# Fitting a minibinder to a Copia-like retrotransposon domain

The surface this minibinder covers is built around a helix rich in leucine and tryptophan, with a short, glycine-containing loop lying beside it. It belongs to a retrotransposon Copia-like N-terminal domain-containing protein from the Pentapetalae group of flowering plants. The binder, 69 residues long, meets it with its first and third helices. All structures and binding changes described here come from a computational model, and none has been observed in an experiment.

Target sequence: MTGKEKTSPKFEDPNHPLYLHHSDHPGVVLVSQPLAEDNYSTWSRAMMMALRAKNKVGFVDGSLEKPGSSSADELQQWNRCNDMVKSWLLNSLSREIAPSVIYCDLALEIWALEIWVELKERF

Starting binder: MEPLTEKDLVSAHRRLVYIAEYGDEEEDEEDEEFLEKLIKAIKEQGIKSRLALILLKIAEGLLKIIRNR

In silico complex, binder last:
Amino acid sequence: MTGKEKTSPKFEDPNHPLYLHHSDHPGVVLVSQPLAEDNYSTWSRAMMMALRAKNKVGFVDGSLEKPGSSSADELQQWNRCNDMVKSWLLNSLSREIAPSVIYCDLALEIWALEIWVELKERF
Amino acid sequence: MEPLTEKDLVSAHRRLVYIAEYGDEEEDEEDEEFLEKLIKAIKEQGIKSRLALILLKIAEGLLKIIRNR
């Protein structure tokens, strides 16, 4: 063990929810068609499939809770993962939608805003 | 009359995601009751976070969809 000051060894387990593969980066494009006005159902299904393959669904559905500040290493890694998922979501949005969500702190907030935008279009 | 915690809001988000993605007419009565309770709870405690505001707007929108079909 070479001692990793920024990452605890448990986050190197590929099955851990906070694991990030070395090829994961903010520029990755997970879905072939960006979210637009008429494709929310297809887009959301494709994005959810991609996130499930990366074991990151918990960041958008809220099932993976943000750790408290007393767990500094876990909080740091959680924030890295959350920011990564935010980047993937932002990369999948049209230019019209992305500015409205860029300031969200949490990936789940971006996902929720995408639902609200879809609902708003129906009215 | 317990106030909604952040955990409660995250749990509500999870259910709203399910309703929006997979909900159907057979579940409308149960979903309507949940949406009404969530809206009431958020309004009574006041909107104290970005998440609470977003969930209120989603819940109100879903409720309109259910009531209009």

Each variant makes one change to the baseline, meaning the best design so far, and is compared with it.

## The target helix and its surroundings

What does Lys57Leu do in the binder's third helix? The lysine lies against the target's Trp116. With leucine there, predicted affinity falls, and the model cannot place the binder with confidence. Leucine is normally a reasonable partner for an indole ring, so the chemistry offers no obvious explanation.

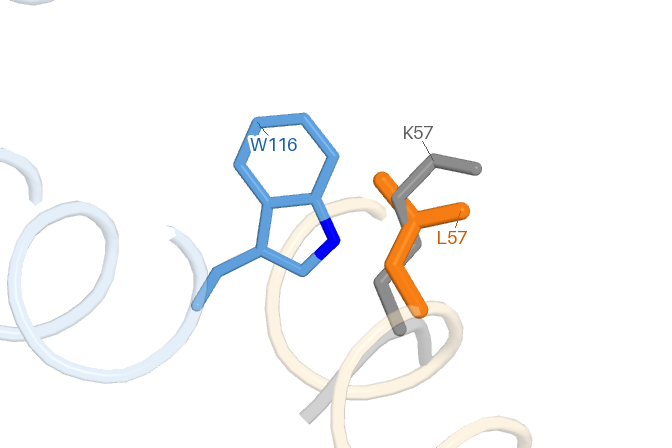
Lys57Leu beside the target's Trp116, with the old side chain in gray, the new one in orange and target residues in blue. Each close-up shows one of several predicted models, with close polar atoms joined by dashes; the text counts only contacts that most of the models share.

How does the first helix respond to Val17Ala? The binder's valine rests on the target's Trp111. The change is predicted to impair binding, and no reliable pose emerges. Alanine has two fewer carbons, so it probably covers less of this nonpolar patch.

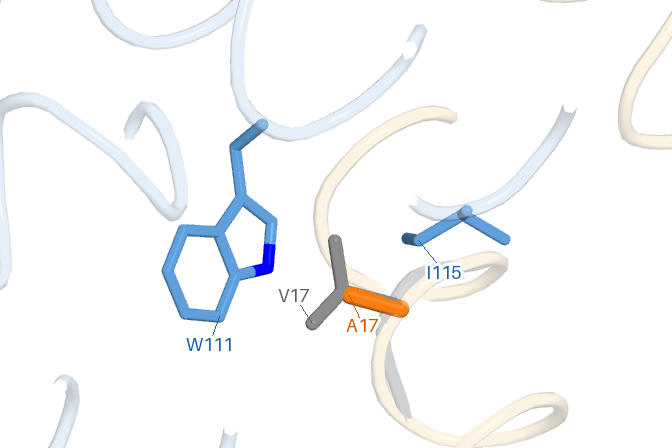
Val17Ala, laid onto the earlier design's pose, with the target's Trp111 and Ile115.

What about Ile54Lys? This binder isoleucine sits against Ala112 and Leu113 of the target helix. By the model, the lysine variant is less likely to bind, and its position on the target is uncertain. A likely cost is putting a charged amine, which prefers water, between nonpolar surfaces.

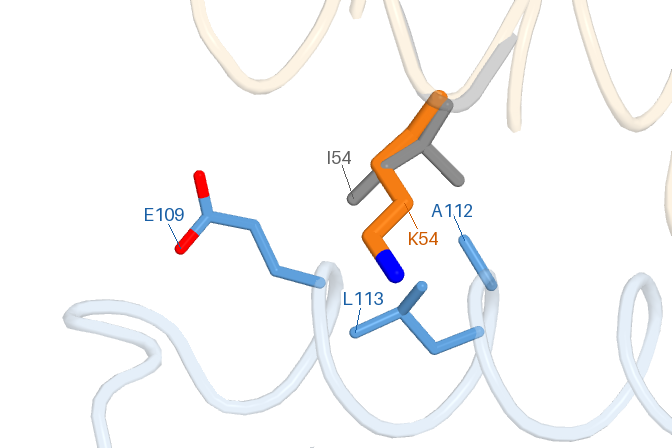
Ile54Lys, superimposed on the earlier design's pose, near the target's Glu109, Ala112 and Leu113.

Where does Glu21Leu lead? The binder's glutamate forms hydrogen bonds with the target's Tyr40 and Ser44. The predicted effect is negative, with no dependable model of the complex. A leucine side chain cannot accept hydrogen bonds, so it presumably leaves those two hydroxyl groups without their partner.

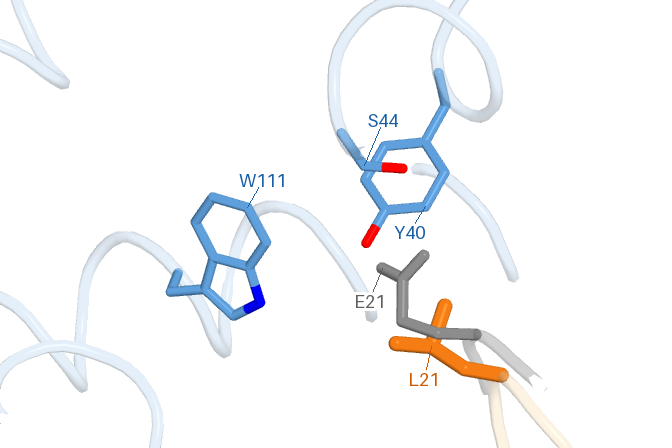
Glu21Leu with the target's Tyr40, Ser44 and Trp111.

Does Leu51Tyr suit the third helix? The binder's Leu51 meets another leucine, the target's Leu108. This variant is predicted to bind more weakly, and the model settles on no convincing arrangement. A flat ring tipped with a hydroxyl may fit poorly where two aliphatic side chains nest together.

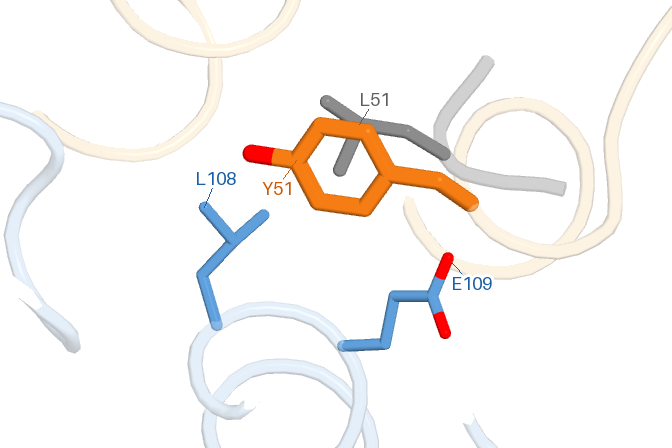
Leu51Tyr next to the target's Leu108 and Glu109.

And Leu62Asn, farther along the same helix? Here the binder's leucine leans on the target's Leu119. Predicted affinity drops, and the docking is again uncertain. Asparagine resembles leucine in outline, but its polar amide is probably a poor substitute against a hydrocarbon surface.

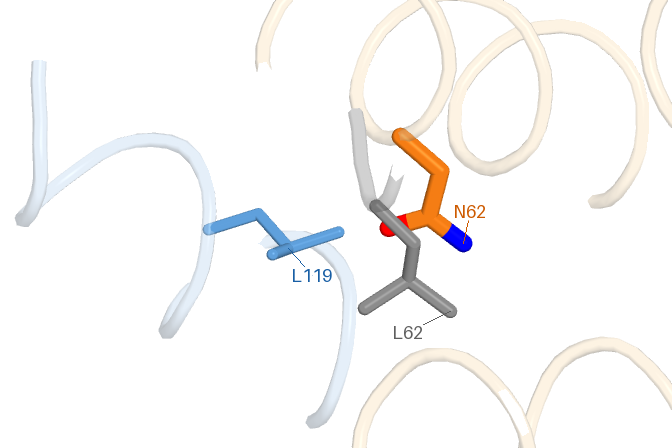
Leu62Asn opposite the target's Leu119.

What happens with Lys57Val? The baseline still has its lysine against the target's Trp116. The model rates the valine variant less likely to bind and gives it no trustworthy pose. Valine is short and branches close to the backbone, so it may both reach the ring less easily and sit less comfortably in a helix.

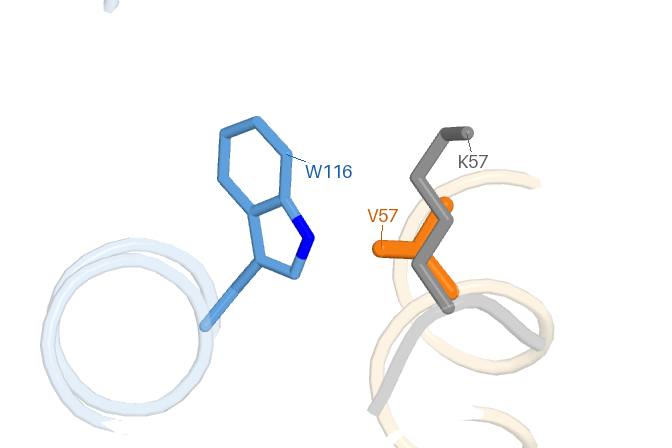
Lys57Val alongside the target's Trp116.

## The loop around the target's Gly62

How does Arg14Asn play out? The binder's arginine extends from the first helix to touch Ser63 in the target's loop. Asparagine is predicted to impair binding, and the binder's placement is left in doubt. The shorter, neutral side chain may be unable to span the gap to the loop.

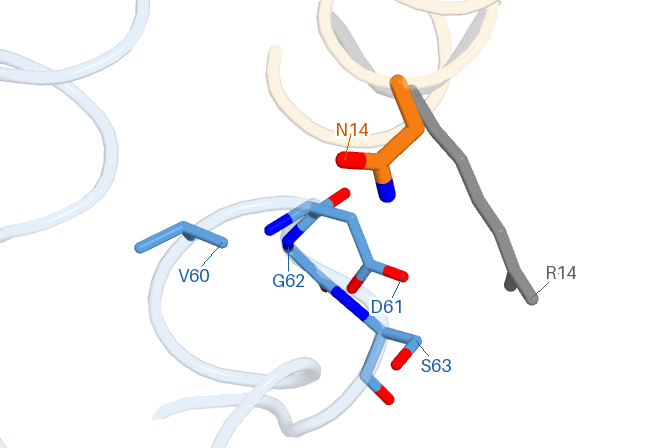
Arg14Asn, overlaid on the earlier design's pose, with the target's Val60, Asp61, Gly62 and Ser63.

What does the neighboring change, His13Tyr, bring? The binder's histidine makes a hydrogen bond to the backbone of the target's Val60 and touches its Asp61, Leu108 and Ala112. Predicted affinity rises sharply, and this variant becomes the baseline.

The tyrosine keeps the hydrogen bond and the other contacts, and now also presses against Val60 itself. Its larger ring plausibly fills the space between the target's loop and helix more completely, while the hydroxyl can still serve the backbone. The gain comes despite losses along the first helix: the binder's Val17 leaves the target's Trp111, its Ala20 leaves Ile115, and its Glu21 gives up the hydrogen bond to Ser44.

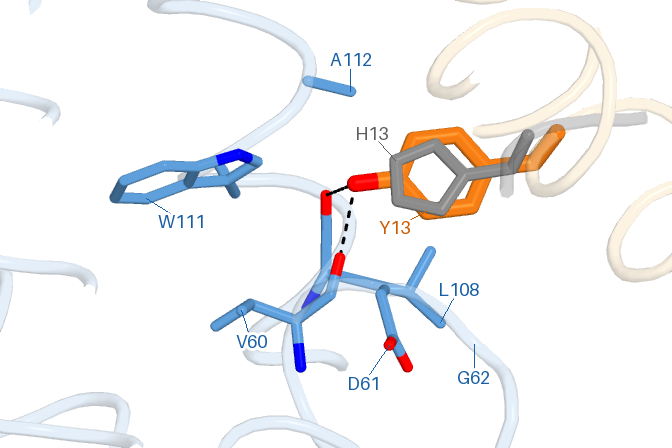
His13Tyr among the target's Val60, Asp61, Gly62, Leu108, Trp111 and Ala112.

## Along the binder's third helix

How does Ile54Lys fare with Tyr13 in the binder? In this baseline, the isoleucine touches the target's Glu109 as well as Ala112 and Leu113. The variant is predicted to bind far more weakly and has no credible pose. A nearby glutamate might seem to invite a lysine, but the two results together suggest that nonpolar packing matters more here than a possible charge pair.

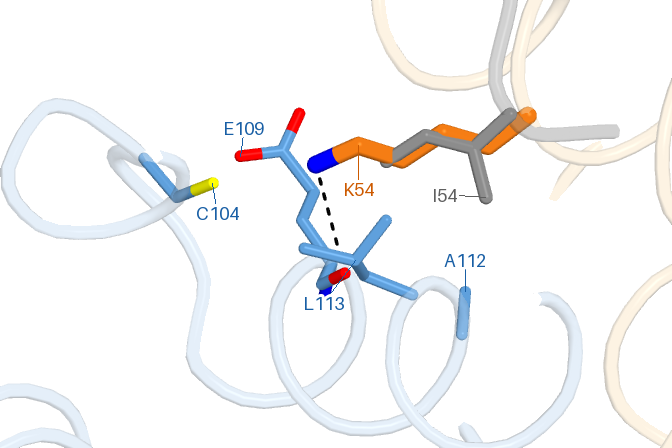
Ile54Lys with the target's Cys104, Glu109, Ala112 and Leu113.

What comes of Leu51Val? The binder's leucine still rests against the target's Leu108. Predicted affinity falls steeply, and the model loses confidence in where the binder sits. Valine is nonpolar too, but it is shorter and less suited to helices. Since the larger tyrosine also lowers predicted affinity, this position seems to depend on leucine's particular size and shape.

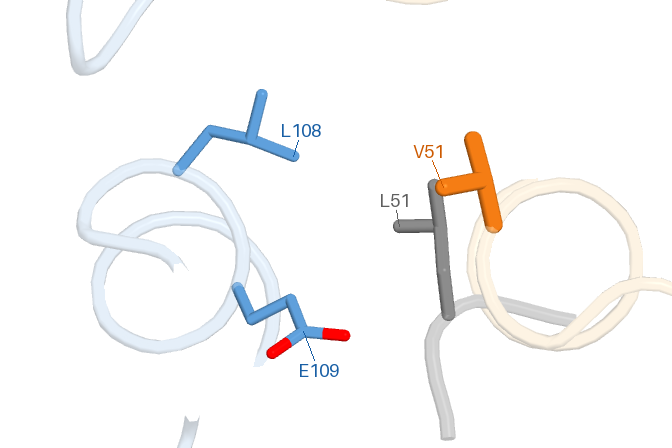
Leu51Val near the target's Leu108 and Glu109.

How does the interface take Leu62Phe? The binder's leucine is paired with the target's Leu119. The predicted effect is negative. Phenylalanine still touches Leu119 but finds no new partner, so the contacts alone do not explain the drop. Taken with the asparagine result, it hints that this site prefers a nonpolar side chain of moderate size.

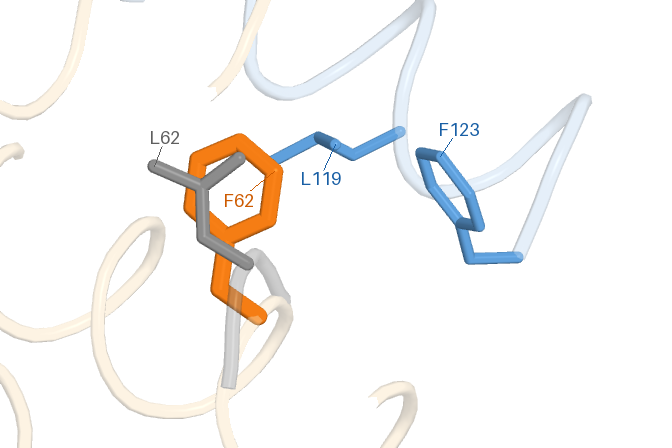
Leu62Phe beside the target's Leu119 and Phe123.

What does Lys57Leu do on the current baseline? As before, the binder's lysine lies along the target's Trp116. The change is predicted to improve binding, and it is carried forward together with Tyr13.

Leucine touches the same tryptophan, plausibly offering a compact nonpolar surface without a charge to keep hydrated. Yet the identical change lowers predicted affinity in the starting design, and the only difference between the two backgrounds is His13Tyr. Perhaps the tyrosine steadies the pose enough for better local packing to count. A change that fares poorly in one background can be worth retesting in another.

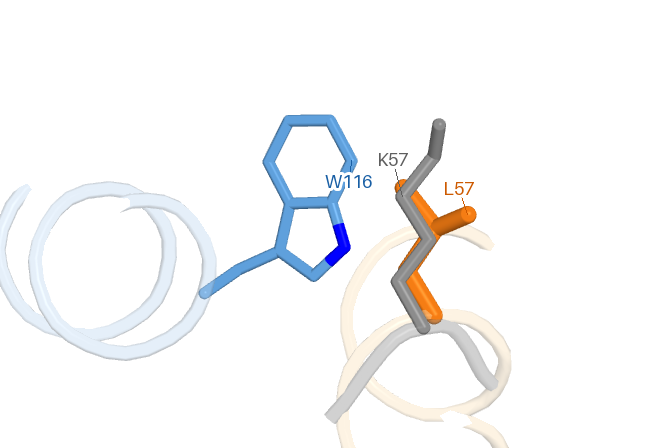
Lys57Leu and the target's Trp116.

Does Ile54Leu make a difference? The binder's isoleucine contacts the target's Glu109, Ala112 and Leu113. Predicted affinity is essentially unchanged, so the baseline keeps isoleucine.

Leucine touches the same residues, with some shuffling elsewhere. The binder's Tyr13 gains a hydrogen bond to the backbone of the target's Leu108, and its Ile58 reaches Leu119. Meanwhile the binder's Val17 loses contact with the target's Ile115, and its Leu51 loses a backbone hydrogen bond with Glu109. Position 54 apparently accepts either branching pattern in a nonpolar side chain of this size.

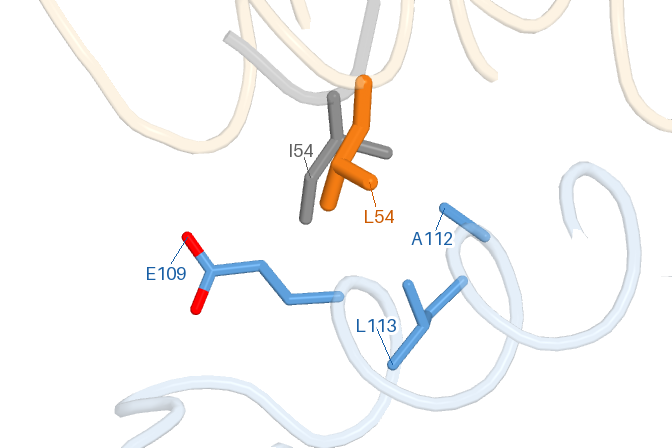
Ile54Leu against the target's Glu109, Ala112 and Leu113.

What follows from Lys64Asn? Near the end of the third helix, the binder's lysine lies against the target's Phe123. By the model, this variant is less likely to bind. Asparagine still touches Phe123, while the binder's Ile65 loses its contact with the target's Arg122. The shorter side chain may offer the ring less hydrocarbon, and asparagine is also a weaker helix former, though neither explanation is certain.

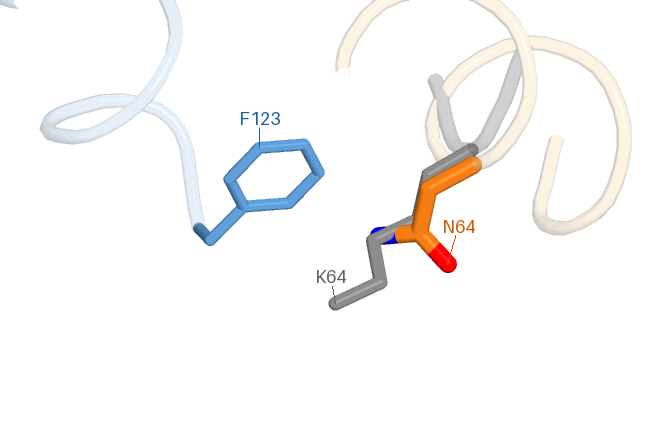
Lys64Asn next to the target's Phe123.

## Around the rim of the interface

Back at the loop, what is the effect of Arg14Phe? The binder's arginine now touches the target's Gly62 and Ser63. The change is predicted to impair binding severely, and no reliable complex emerges. Phenylalanine is bulky, but its side chain cannot donate hydrogen bonds to this polar loop. Together with the asparagine variant, it suggests that the site favors reach and polarity combined.

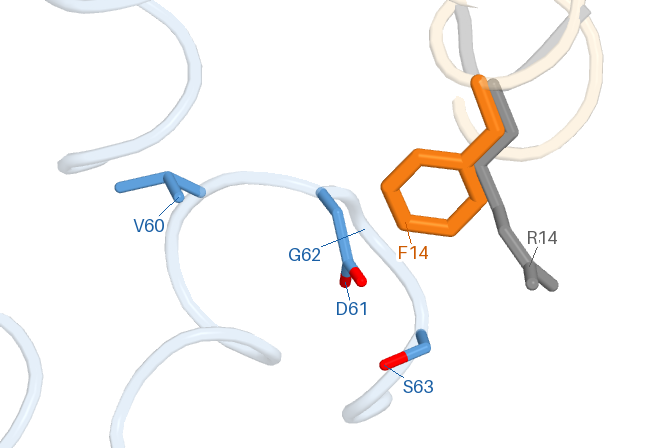
Arg14Phe, placed on the earlier design's pose, with the target's Val60, Asp61, Gly62 and Ser63.

What does Leu57Pro do? The leucine adopted at this binder position rests on the target's Trp116. The predicted effect is strongly negative.

Proline still touches the tryptophan. The binder's Tyr13 gains a hydrogen bond to the backbone of the target's Leu108, and its Leu51 loses the backbone hydrogen bond with Glu109. Both shifts also occur in the neutral Ile54Leu variant, so they are unlikely to be the cause. More probably proline, which lacks a backbone NH and restricts the chain, disturbs the third helix from within.

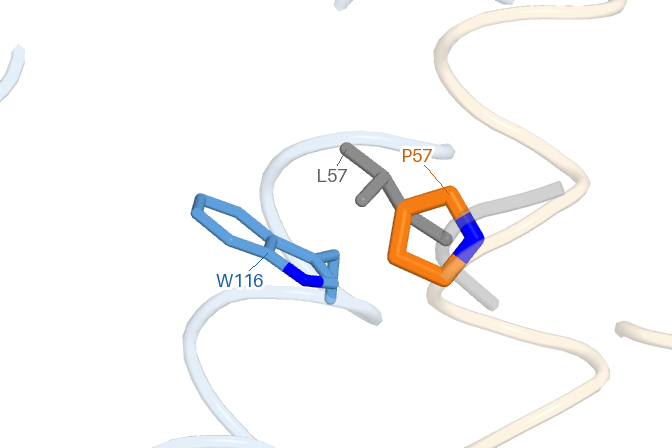
Leu57Pro facing the target's Trp116.

How about Arg50Ile, near the start of that helix? The binder's arginine makes a hydrogen bond to the backbone of the target's Tyr103 and lies against its Cys104 and Glu109. With isoleucine, the binder is predicted to bind much more weakly, and its pose becomes uncertain. The change removes a hydrogen bond donor and a positive charge next to the target's acidic Asp105 and Glu109, and both losses probably matter.

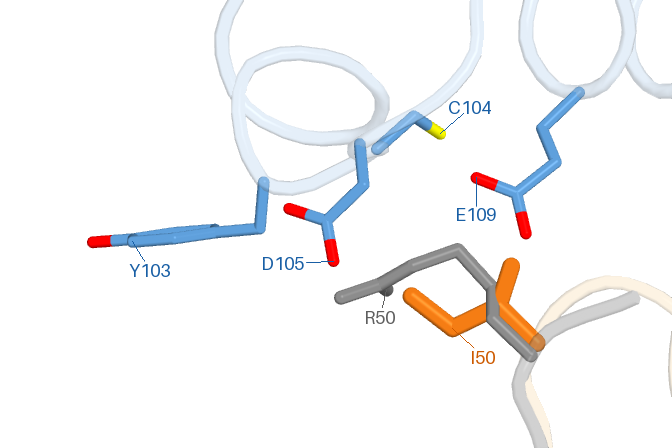
Arg50Ile with the target's Tyr103, Cys104, Asp105 and Glu109.

And what of Gly61Glu? This binder glycine only grazes the target's Phe123. The variant is predicted to bind more tightly and becomes the baseline.

Glutamate reaches the target's Leu119 and Lys120, although the binder's Ile65 loses touch with the target's Arg122. Its methylene groups probably add packing where glycine has no side chain, and replacing a glycine often steadies a helix. Attraction to Lys120 may help too, but the modelled contact is packing rather than a salt bridge.

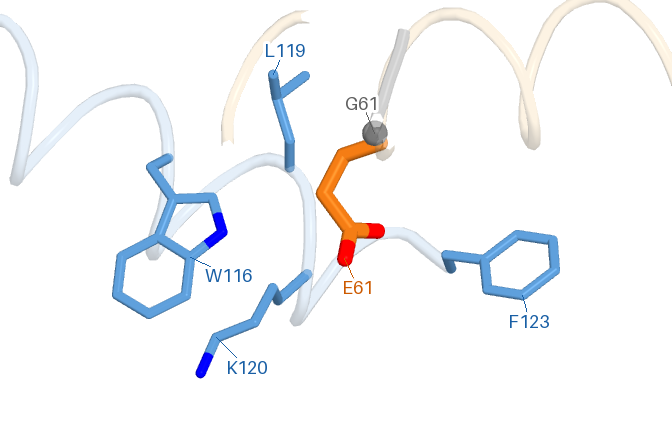
Gly61Glu among the target's Trp116, Leu119, Lys120 and Phe123.

## The interface as a whole

The best design carries His13Tyr, Lys57Leu and Gly61Glu. It is predicted to bind far more tightly than the starting design, and the model is confident about its interface.

Final binder: MEPLTEKDLVSAYRRLVYIAEYGDEEEDEEDEEFLEKLIKAIKEQGIKSRLALILLLIAEELLKIIRNR

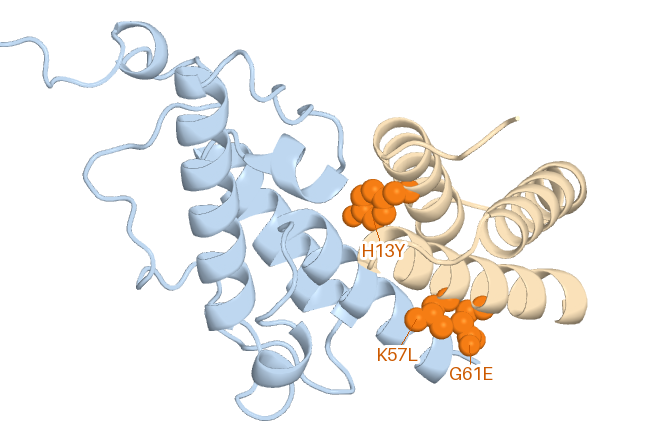
The final complex, with the target in pale blue, the binder in pale orange and the side chains that differ from the start as orange spheres.

The predictions favor a binder that fills the space between the target's loop and helix. Tyrosine at binder position 13 gives the largest predicted gain, pairing a hydrogen bond to the backbone of the target's Val60 with packing against Val60, Asp61, Leu108 and Ala112.

Along the target helix, they favor a row of medium-sized aliphatic side chains. The binder's Leu51 meets the target's Leu108, isoleucine or leucine at 54 covers Ala112 and Leu113, Val17 touches Ile115, and Leu62 meets Leu119. Leucine at binder position 57 suits the target's Trp116 once Tyr13 is present. The binder's Ile58 and Ile65 extend this row, though no variant tests them.

At the edges, the model prefers long, charged side chains. In the final design, the binder's Arg50 forms salt bridges with the target's Asp105 and Glu109, its Arg14 makes a hydrogen bond to the backbone of Asp61, and its Glu21 makes one to Tyr40. Glutamate is preferred to glycine at binder position 61, and lysine to asparagine at 64.

The predictions argue against charge at binder position 54, a polar amide at 62, aromatic rings at 51 or 62, and smaller side chains at 17 or 51. They also disfavor shortening Arg14, replacing Arg14, Glu21 or Arg50 with nonpolar residues, and putting proline in the middle of the third helix.